User: The target is a DUF306 domain-containing protein from Nocardiaceae.

Target sequence: MPVRPVWGRSSVADARRALLALACGVSVLASGCTDSYGEFPADKNYTSVDADGSYTPVSGTTIRLEFADDRISAEAGCNRLFGTVDTSLGTLTVDSLGATRMGCPAELMEQDRWLSEFLSSKPKWSREDDTMTLDNGRDRIVFTES

Starting binder: SNVPYIDGPKVEPLVKVLKDRGLLPFFNSNASEEEKIELVKSVSDELGIDFSSEEKSLIVQYLKSLN

Predicted structure:
């Protein structure tokens, strides 16, 4: 129950998502939950620093994501994935994903396949300072800006 | 989720020539997609490497990701 004016519950801010600029929306707490509002920065790169969920990344590897304009590319130790992306709905909606095919150890090729499925699963994104998190309900990966 | 792919070893000579000639930025310029595909075709012909139309289109997207 955060605090808010009468009109106070912002309209919405849209009905169910915004909060913060207005400082507030309602709800606050702490705890909150904070919806992802605004535009994902188009020209940032990210390197994974934590992963949790049903898939365990291969030890010693990291996932790197690059965003430029409406494009995304990604690497996790073997092949490069590349496609277009729309971030406007609070998820990464990746389209037209393609990949290189290089010969690598089987666990790295399995990681490429998992990564392609993960990016295509419309994971929810959130960002705070230099940290960005992707979460599709089965796997959650935390990135830092690099 | 059947992601189309490019044979990495096959495309690598093309990428090297484009890098060596300073042509990678062309793929993120305001040139048309047809012009970008034509550059891929021209260099791949020079190298004696055959790519399908679908492969050339995918190669253009890959080259954009390298800048």
């Amino acid at each position: 129950m955060p605090v808010r004016p009468v009109w106070g519950r912002s309209s919405v801010a849209d009905a169910r998502r915004a909060l913060l600029a207005l400082a507030c929306g309602v709800s606050v707490l702490a705890s909150g939950c904070t919806d992802s509002y605004g535009e994902f920065p188009a020209d940032k790169n990210y390197t994974s620093v934590d992963a949790d969920g049903s898939y365990t990344p291969v030890s010693g590897t990291t996932i790197r994501l690059e965003f430029a304009d409406d494009r995304i590319s990604a690497e996790a130790g073997c092949n490069r994935l590349f496609g277009t992306v729309d971030t406007s709905l609070g998820t990464l909606t990746v389209d037209s994903l393609g990949a290189t095919r290089m010969g690598c150890p089987a666990e790295l090729m399995e990681q490429d396949r998992w990564l392609s499925e993960f990016l295509s699963s419309k994971p929810k994104w959130s960002r705070e300072d230099d940290t960005m998190t992707l979460d599709n309900g089965r796997d959650r990966i935390v990135f830092t800006e690099s | 989720s059947n992601v189309p792919y490019i044979d990495g070893p096959k495309v690598e000579p093309l990428v090297k020539v484009l890098k060596d000639r300073g042509l990678l930025p062309f793929f993120n310029s305001n040139a048309s997609e047809e012009e970008k595909i034509e550059l891929v075709k021209s260099v791949s012909d020079e190298l004696g490497i055959d790519f399908s139309s679908e492969e050339k289109s995918l190669i253009v997207q890959y080259l954009k990701s390298l800048n």

All structures and outcomes here are computed predictions, not measurements.

What does V3Y/Y5M/G8V/P9I do to the binder?

Model: It is expected to hurt. Y3 trades the target's L97 and G98 for A99 and S116. M5 still lies against target R101 but lacks tyrosine's hydrogen bond, and V8 touches target T100 while losing the backbone bond to R101. Those lost bonds may explain the drop, so the starting design remains the template for further changes.

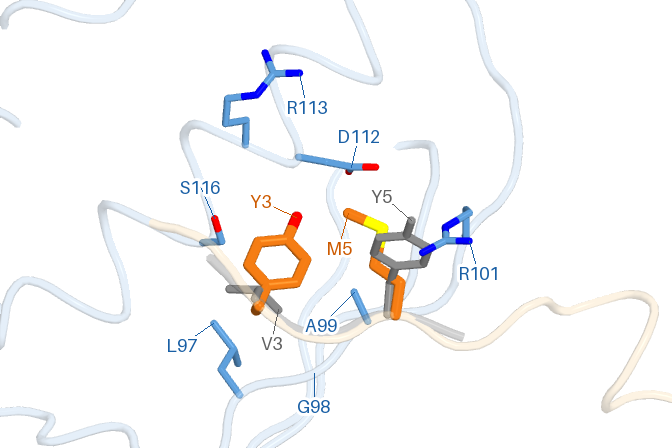
V3Y and Y5M near target L97, A99, R101 and S116, with old side chains gray, new ones orange and target residues blue. Each close-up shows one of several predicted models, with close polar atoms joined by dashes; the description keeps to bonds found in a majority of the models.

User: What about I6G/N28D?

Model: This is predicted to be very harmful, and the binder can no longer be placed reliably. In the template, I6 rests on target F82 and pairs its backbone with A99 and R101, while N28 hydrogen-bonds to target R71. Glycine may loosen that strand, though either change could be responsible.

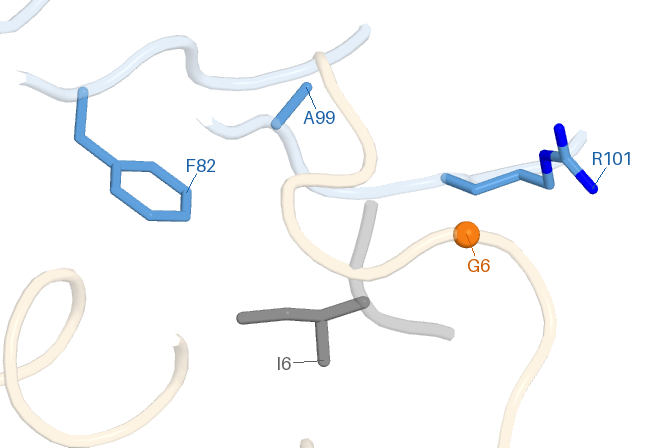
I6G overlaid on the template's pose, with target F82, A99 and R101.

User: And L58D/L66A, in the binder's fourth helix?

Model: These are expected to reduce affinity sharply, leaving the binding mode uncertain. L58 covers target F82, and L66 leans on target R80. A charged aspartate probably suits the aromatic ring poorly, and alanine has less reach than leucine.

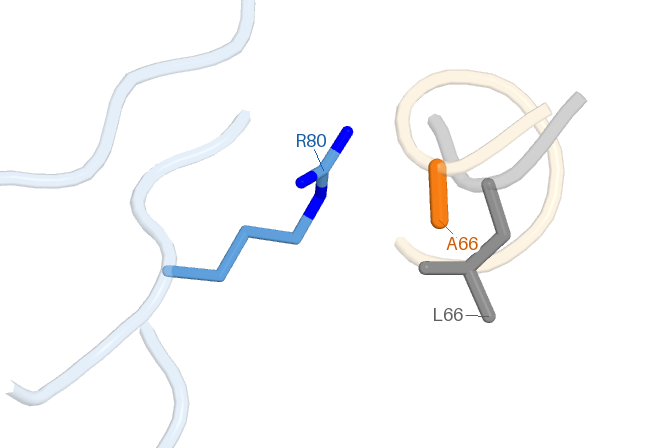
L66A overlaid on the template's pose, beside target R80.

User: How does S57K/L63A fare?

Model: It is expected to help, and becomes the template. Neither position in the fourth helix touches the target consistently, before or after, and the binder's I6 loses contact with target F82. The contacts do not explain the gain.

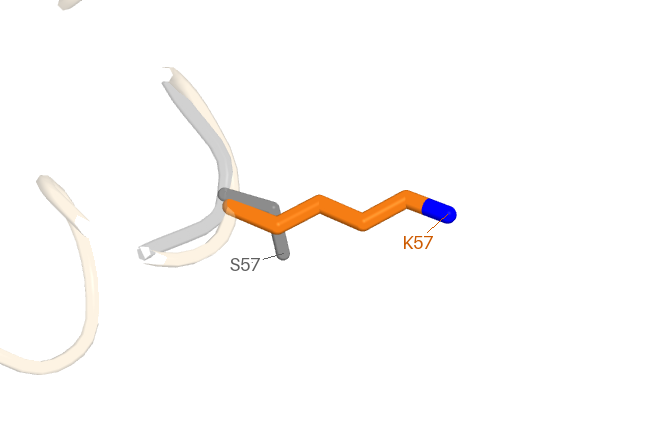
S57K, with no target residue close enough to show.

User: What happens with D7Q/Y62M?

Model: The pair is expected to hurt badly, and no dependable complex emerges. The template's D7 only grazes target R101, but Y62 spans target R80, F82 and T100. Losing that broad ring is a plausible cause, although D7Q also removes a negative charge near an arginine.

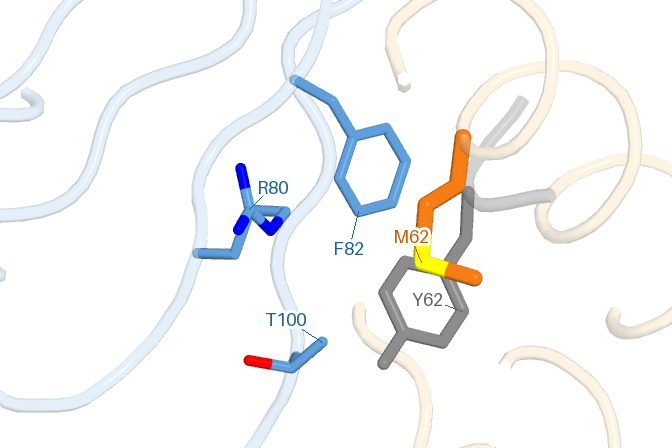
Y62M with target R80, F82 and T100.

User: Next is P9T/Q61S/S65D/L66F.

Model: That round is predicted to be very harmful, with no trustworthy placement. P9 is peripheral, but the template's Q61 and S65 touch target F82, S65 hydrogen-bonds to target R80, and L66 rests against that arginine. Much of the helix's contact face changes at once, so the cause is unclear.

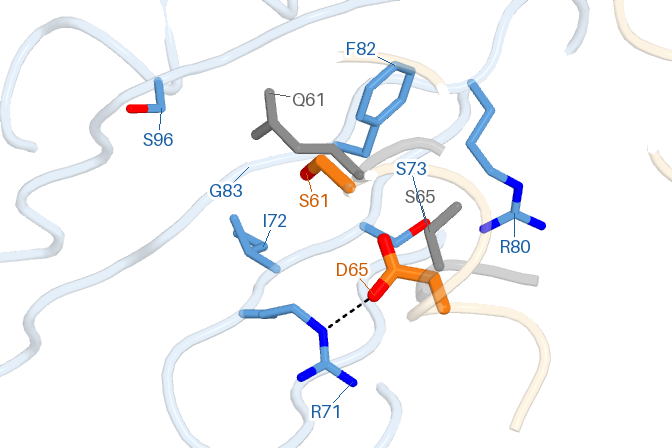
S65D and Q61S near target R71, R80 and F82.

User: What does L58W/Y62V do?

Model: It is expected to reduce affinity greatly, and the binder's position becomes uncertain. Both original residues contact target F82. Tryptophan may crowd that spot, while valine is probably too short to bridge target R80 and T100 as tyrosine does.

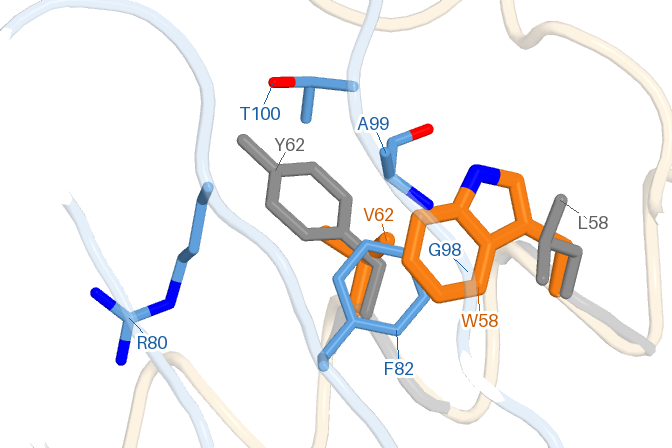
L58W and Y62V overlaid on the template's pose, near target R80, F82 and T100.

User: And D7P/N28M?

Model: They are expected to hurt severely, leaving no reliable arrangement. Proline could distort the binder's strand beside target R101, and methionine cannot reproduce N28's side-chain hydrogen bond to target R71.

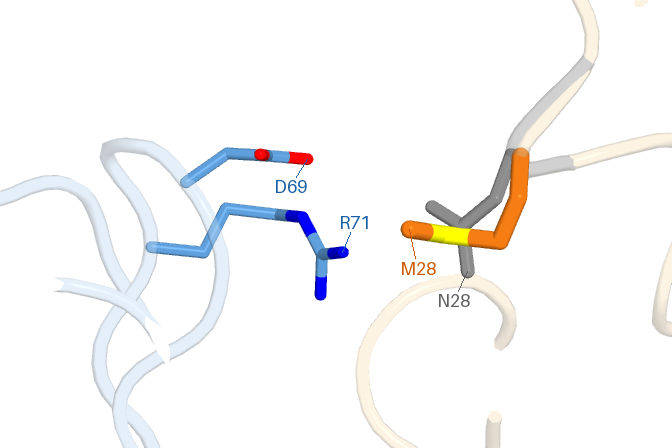
N28M overlaid on the template's pose, near target D69 and R71.

User: What about P4I/D7Y, in the binder's first strand?

Model: This is predicted to be very harmful, and the docking is unresolved. P4 bonds to target A99 through its backbone, which isoleucine could also do. Replacing D7 with a bulky, neutral ring near target R101 may be the problem, but the two effects cannot be separated.

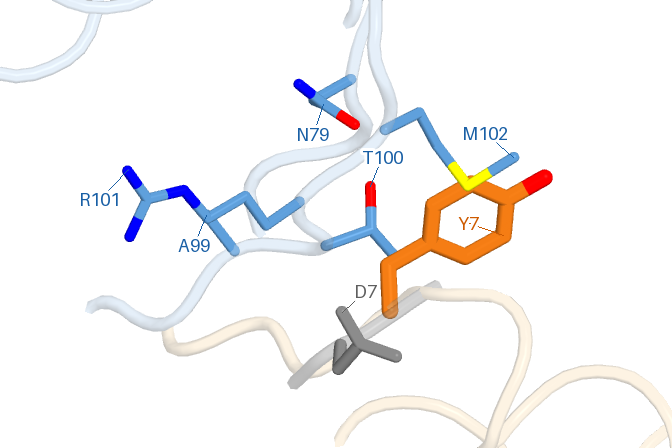
D7Y overlaid on the template's pose, near target T100, R101 and M102.

User: How about Y5N/N28Y?

Model: The swap is expected to reduce affinity steeply, with no convincing complex. The template's Y5 lies along target R101 and hydrogen-bonds to it, while N28 bonds to target R71. Asparagine offers much less surface than tyrosine, and tyrosine may be too large at 28.

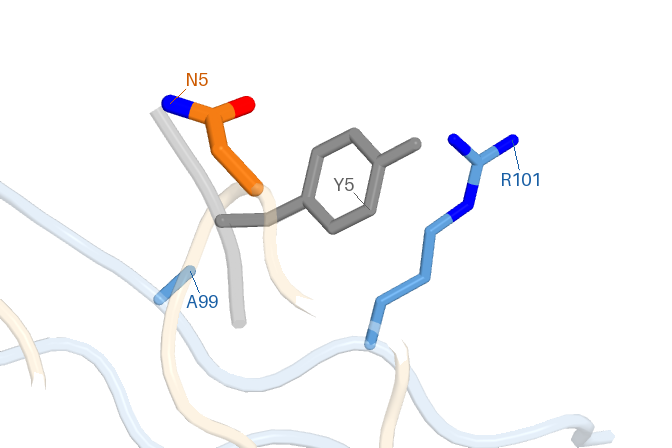
Y5N overlaid on the template's pose, beside target A99 and R101.

User: What comes of D7E/G8I/E34S/S42A?

Model: It is predicted to be harmless, with no clear gain, so the template stays. The longer E7 settles against target R101, and I8 touches target T100, R101 and M102 while keeping the backbone bond. The binder's Y5 also reaches target A99, and positions 34 and 42 make no lasting contact. More contact does not automatically bring improvement.

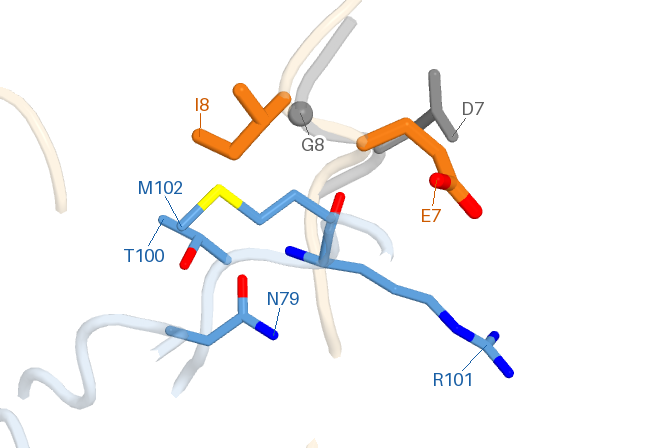
G8I and D7E with target T100, R101 and M102.

User: And D7Y/Q61F/Y62Q/L66K?

Model: This set is expected to hurt badly, and the binder has no dependable placement. It replaces the acid near target R101 and helix residues that meet target F82 and R80. Losing Y62's ring could contribute, as could putting a lysine beside the positive R80.

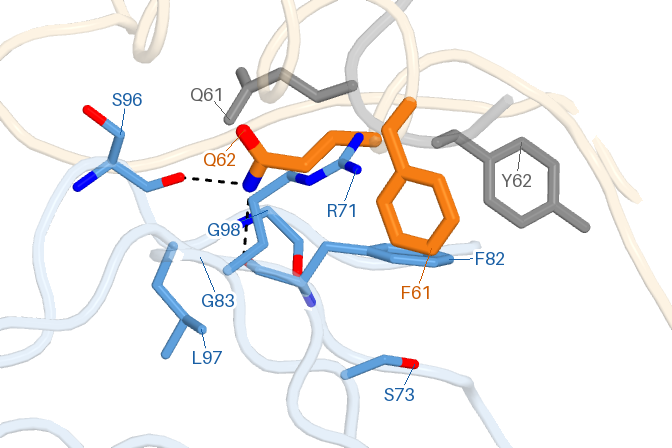
Y62Q and Q61F near target R71, S73, F82 and G98.

User: What does P4K/N67Q do?

Model: It is expected to enhance affinity greatly, and becomes the template. K4 keeps the backbone bond to target A99 and adds one to target L97. Unlike proline, lysine has a backbone NH to donate, which plausibly extends the strand pairing. The binder's Y5 now touches target A99, and I6 regains target F82. Position 67 stays off the interface, though a contribution from it cannot be excluded.

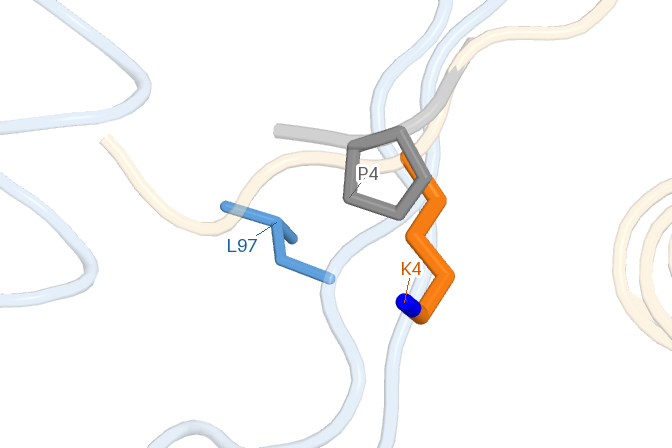
P4K beside target L97.

User: How does G8M/V11L fare?

Model: It is predicted to be harmless but no better, and is not kept. M8 adds contact with target T100 and M102 and retains the backbone bond to R101. Position 11 makes no consistent contact, and the binder's I6 slips off target F82, perhaps offsetting any gain.

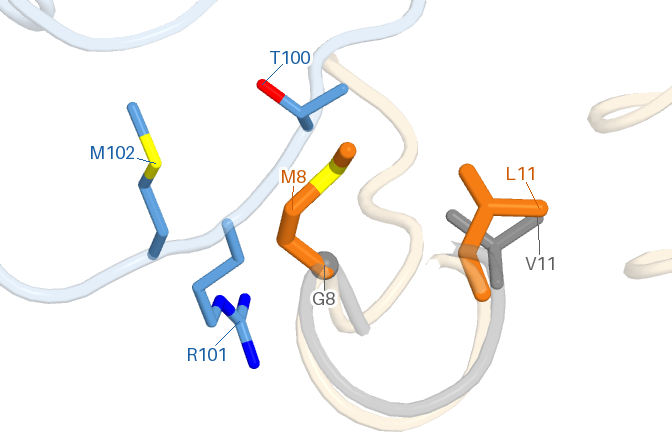
G8M and V11L near target T100, R101 and M102.

User: What about Y5E/K64E?

Model: The pair is expected to reduce affinity. E5 forms a salt bridge with target R101 but loses tyrosine's contact with target A99. E64 still touches target R71, without the backbone hydrogen bond seen with K64. Charge pairing apparently does not make up for these losses.

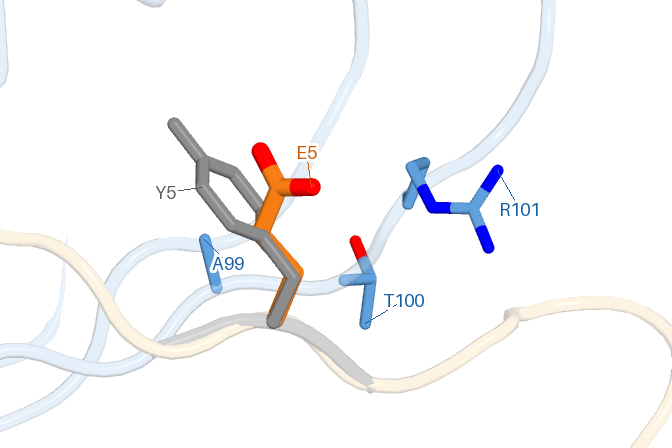
Y5E with target A99, T100 and R101.

User: And Q61T/S65N?

Model: They are predicted to be very harmful. Both new residues still touch target F82, but N65 meets target R71 and gives up serine's hydrogen bonds to target R80. The binder's Y62 loses R80 too, suggesting that the helix's hold on this arginine matters.

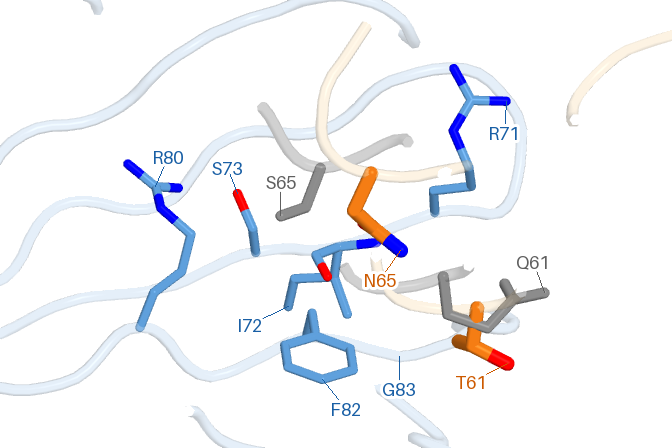
S65N and Q61T near target R71, R80 and F82.

User: What happens with K4R/Y62M?

Model: It is expected to hurt a great deal. R4 preserves the backbone bonds to target L97 and A99, whereas M62 keeps target F82 but loses R80 and T100. The binder's S65 also lets go of R80, and I6 of F82. New bonds from the binder's Q61 to the backbone of target F82 and S96 do not compensate. Y62M is the likelier cause.

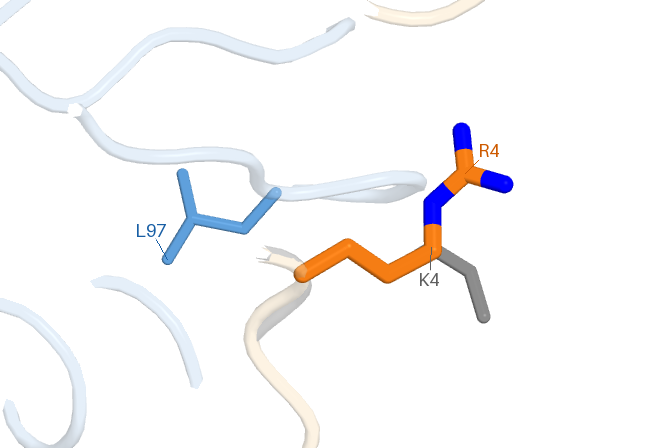
K4R beside target L97.

User: What does N2D/Y5H do?

Model: It is expected to reduce affinity sharply. D2 only brushes target L97, as N2 does, and H5 touches target A99 and R101, as Y5 does. These similar contacts leave the loss unexplained.

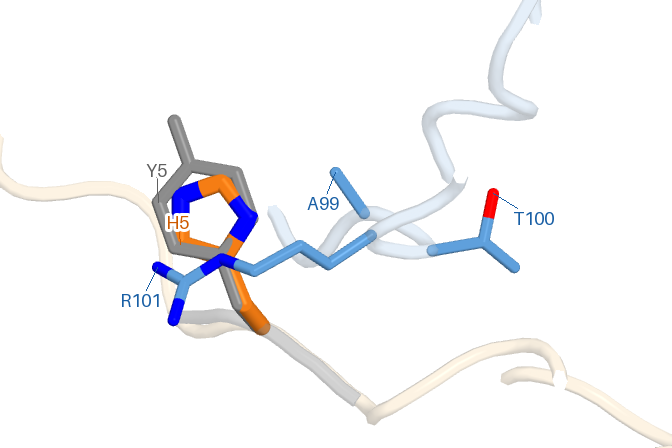
Y5H with target A99, T100 and R101.

User: And G8M/V11L/I37V/I59T?

Model: This is expected to help, and becomes the template. M8 again adds target T100 and M102, L11 grazes T100, and the binder's D7 forms a salt bridge with target R101, while I6 leaves target F82. Since G8M/V11L alone is neutral, the gain appears to need I37V, I59T or both. Neither position touches the target consistently, so they may act by adjusting the binder's fold.

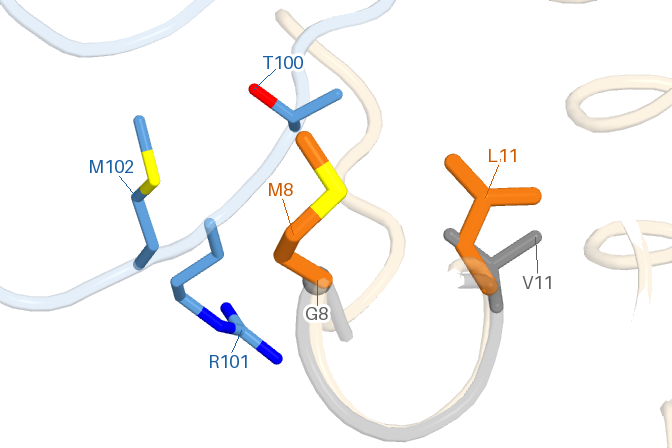
G8M and V11L with target T100, R101 and M102.

User: Which design is best overall?

Model: The current template, carrying P4K/G8M/V11L/I37V/S57K/I59T/L63A/N67Q. It is predicted to bind far better than the starting design, with a confidently modelled interface.

Final binder: SNVKYIDMPKLEPLVKVLKDRGLLPFFNSNASEEEKVELVKSVSDELGIDFSSEEKKLTVQYAKSLQ

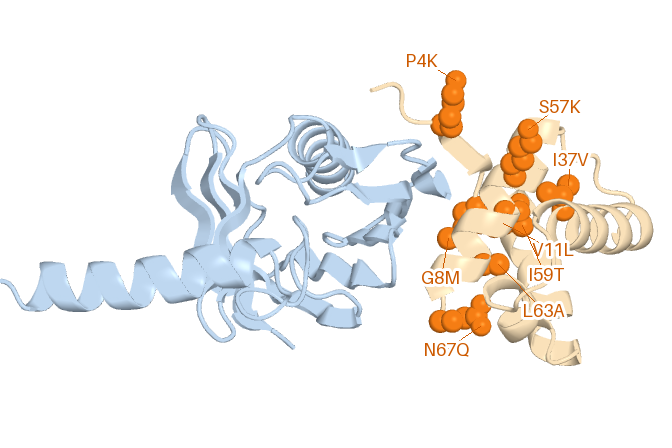
The final complex, with the target pale blue, the binder pale orange and side chains that differ from the start as orange spheres.

User: What does this target want from a binder?

Model: The predictions favor a binder whose positions 4 to 8 pair through their backbone with target L97, A99 and R101. Lysine suits position 4 better than proline, probably because of its free NH. Target R101 appears to prefer tyrosine at 5 and an acid at 7. Methionine or isoleucine fits at 8 against target T100 and M102, without a clear benefit by itself.

In the binder's fourth helix, the predictions favor L58 and Q61 against target F82, the broad ring of Y62 across target R80, F82 and T100, and a small hydrogen-bonding serine at 65 for R80. The binder's N28 and K64 supply hydrogen bonds to target R71.

They argue against replacing Y5, N28 or Y62, removing the charge at 7, putting glycine or proline in the middle of the strand, or disturbing the bonds to target R80. Every round combines changes, so these preferences for individual positions remain inferences.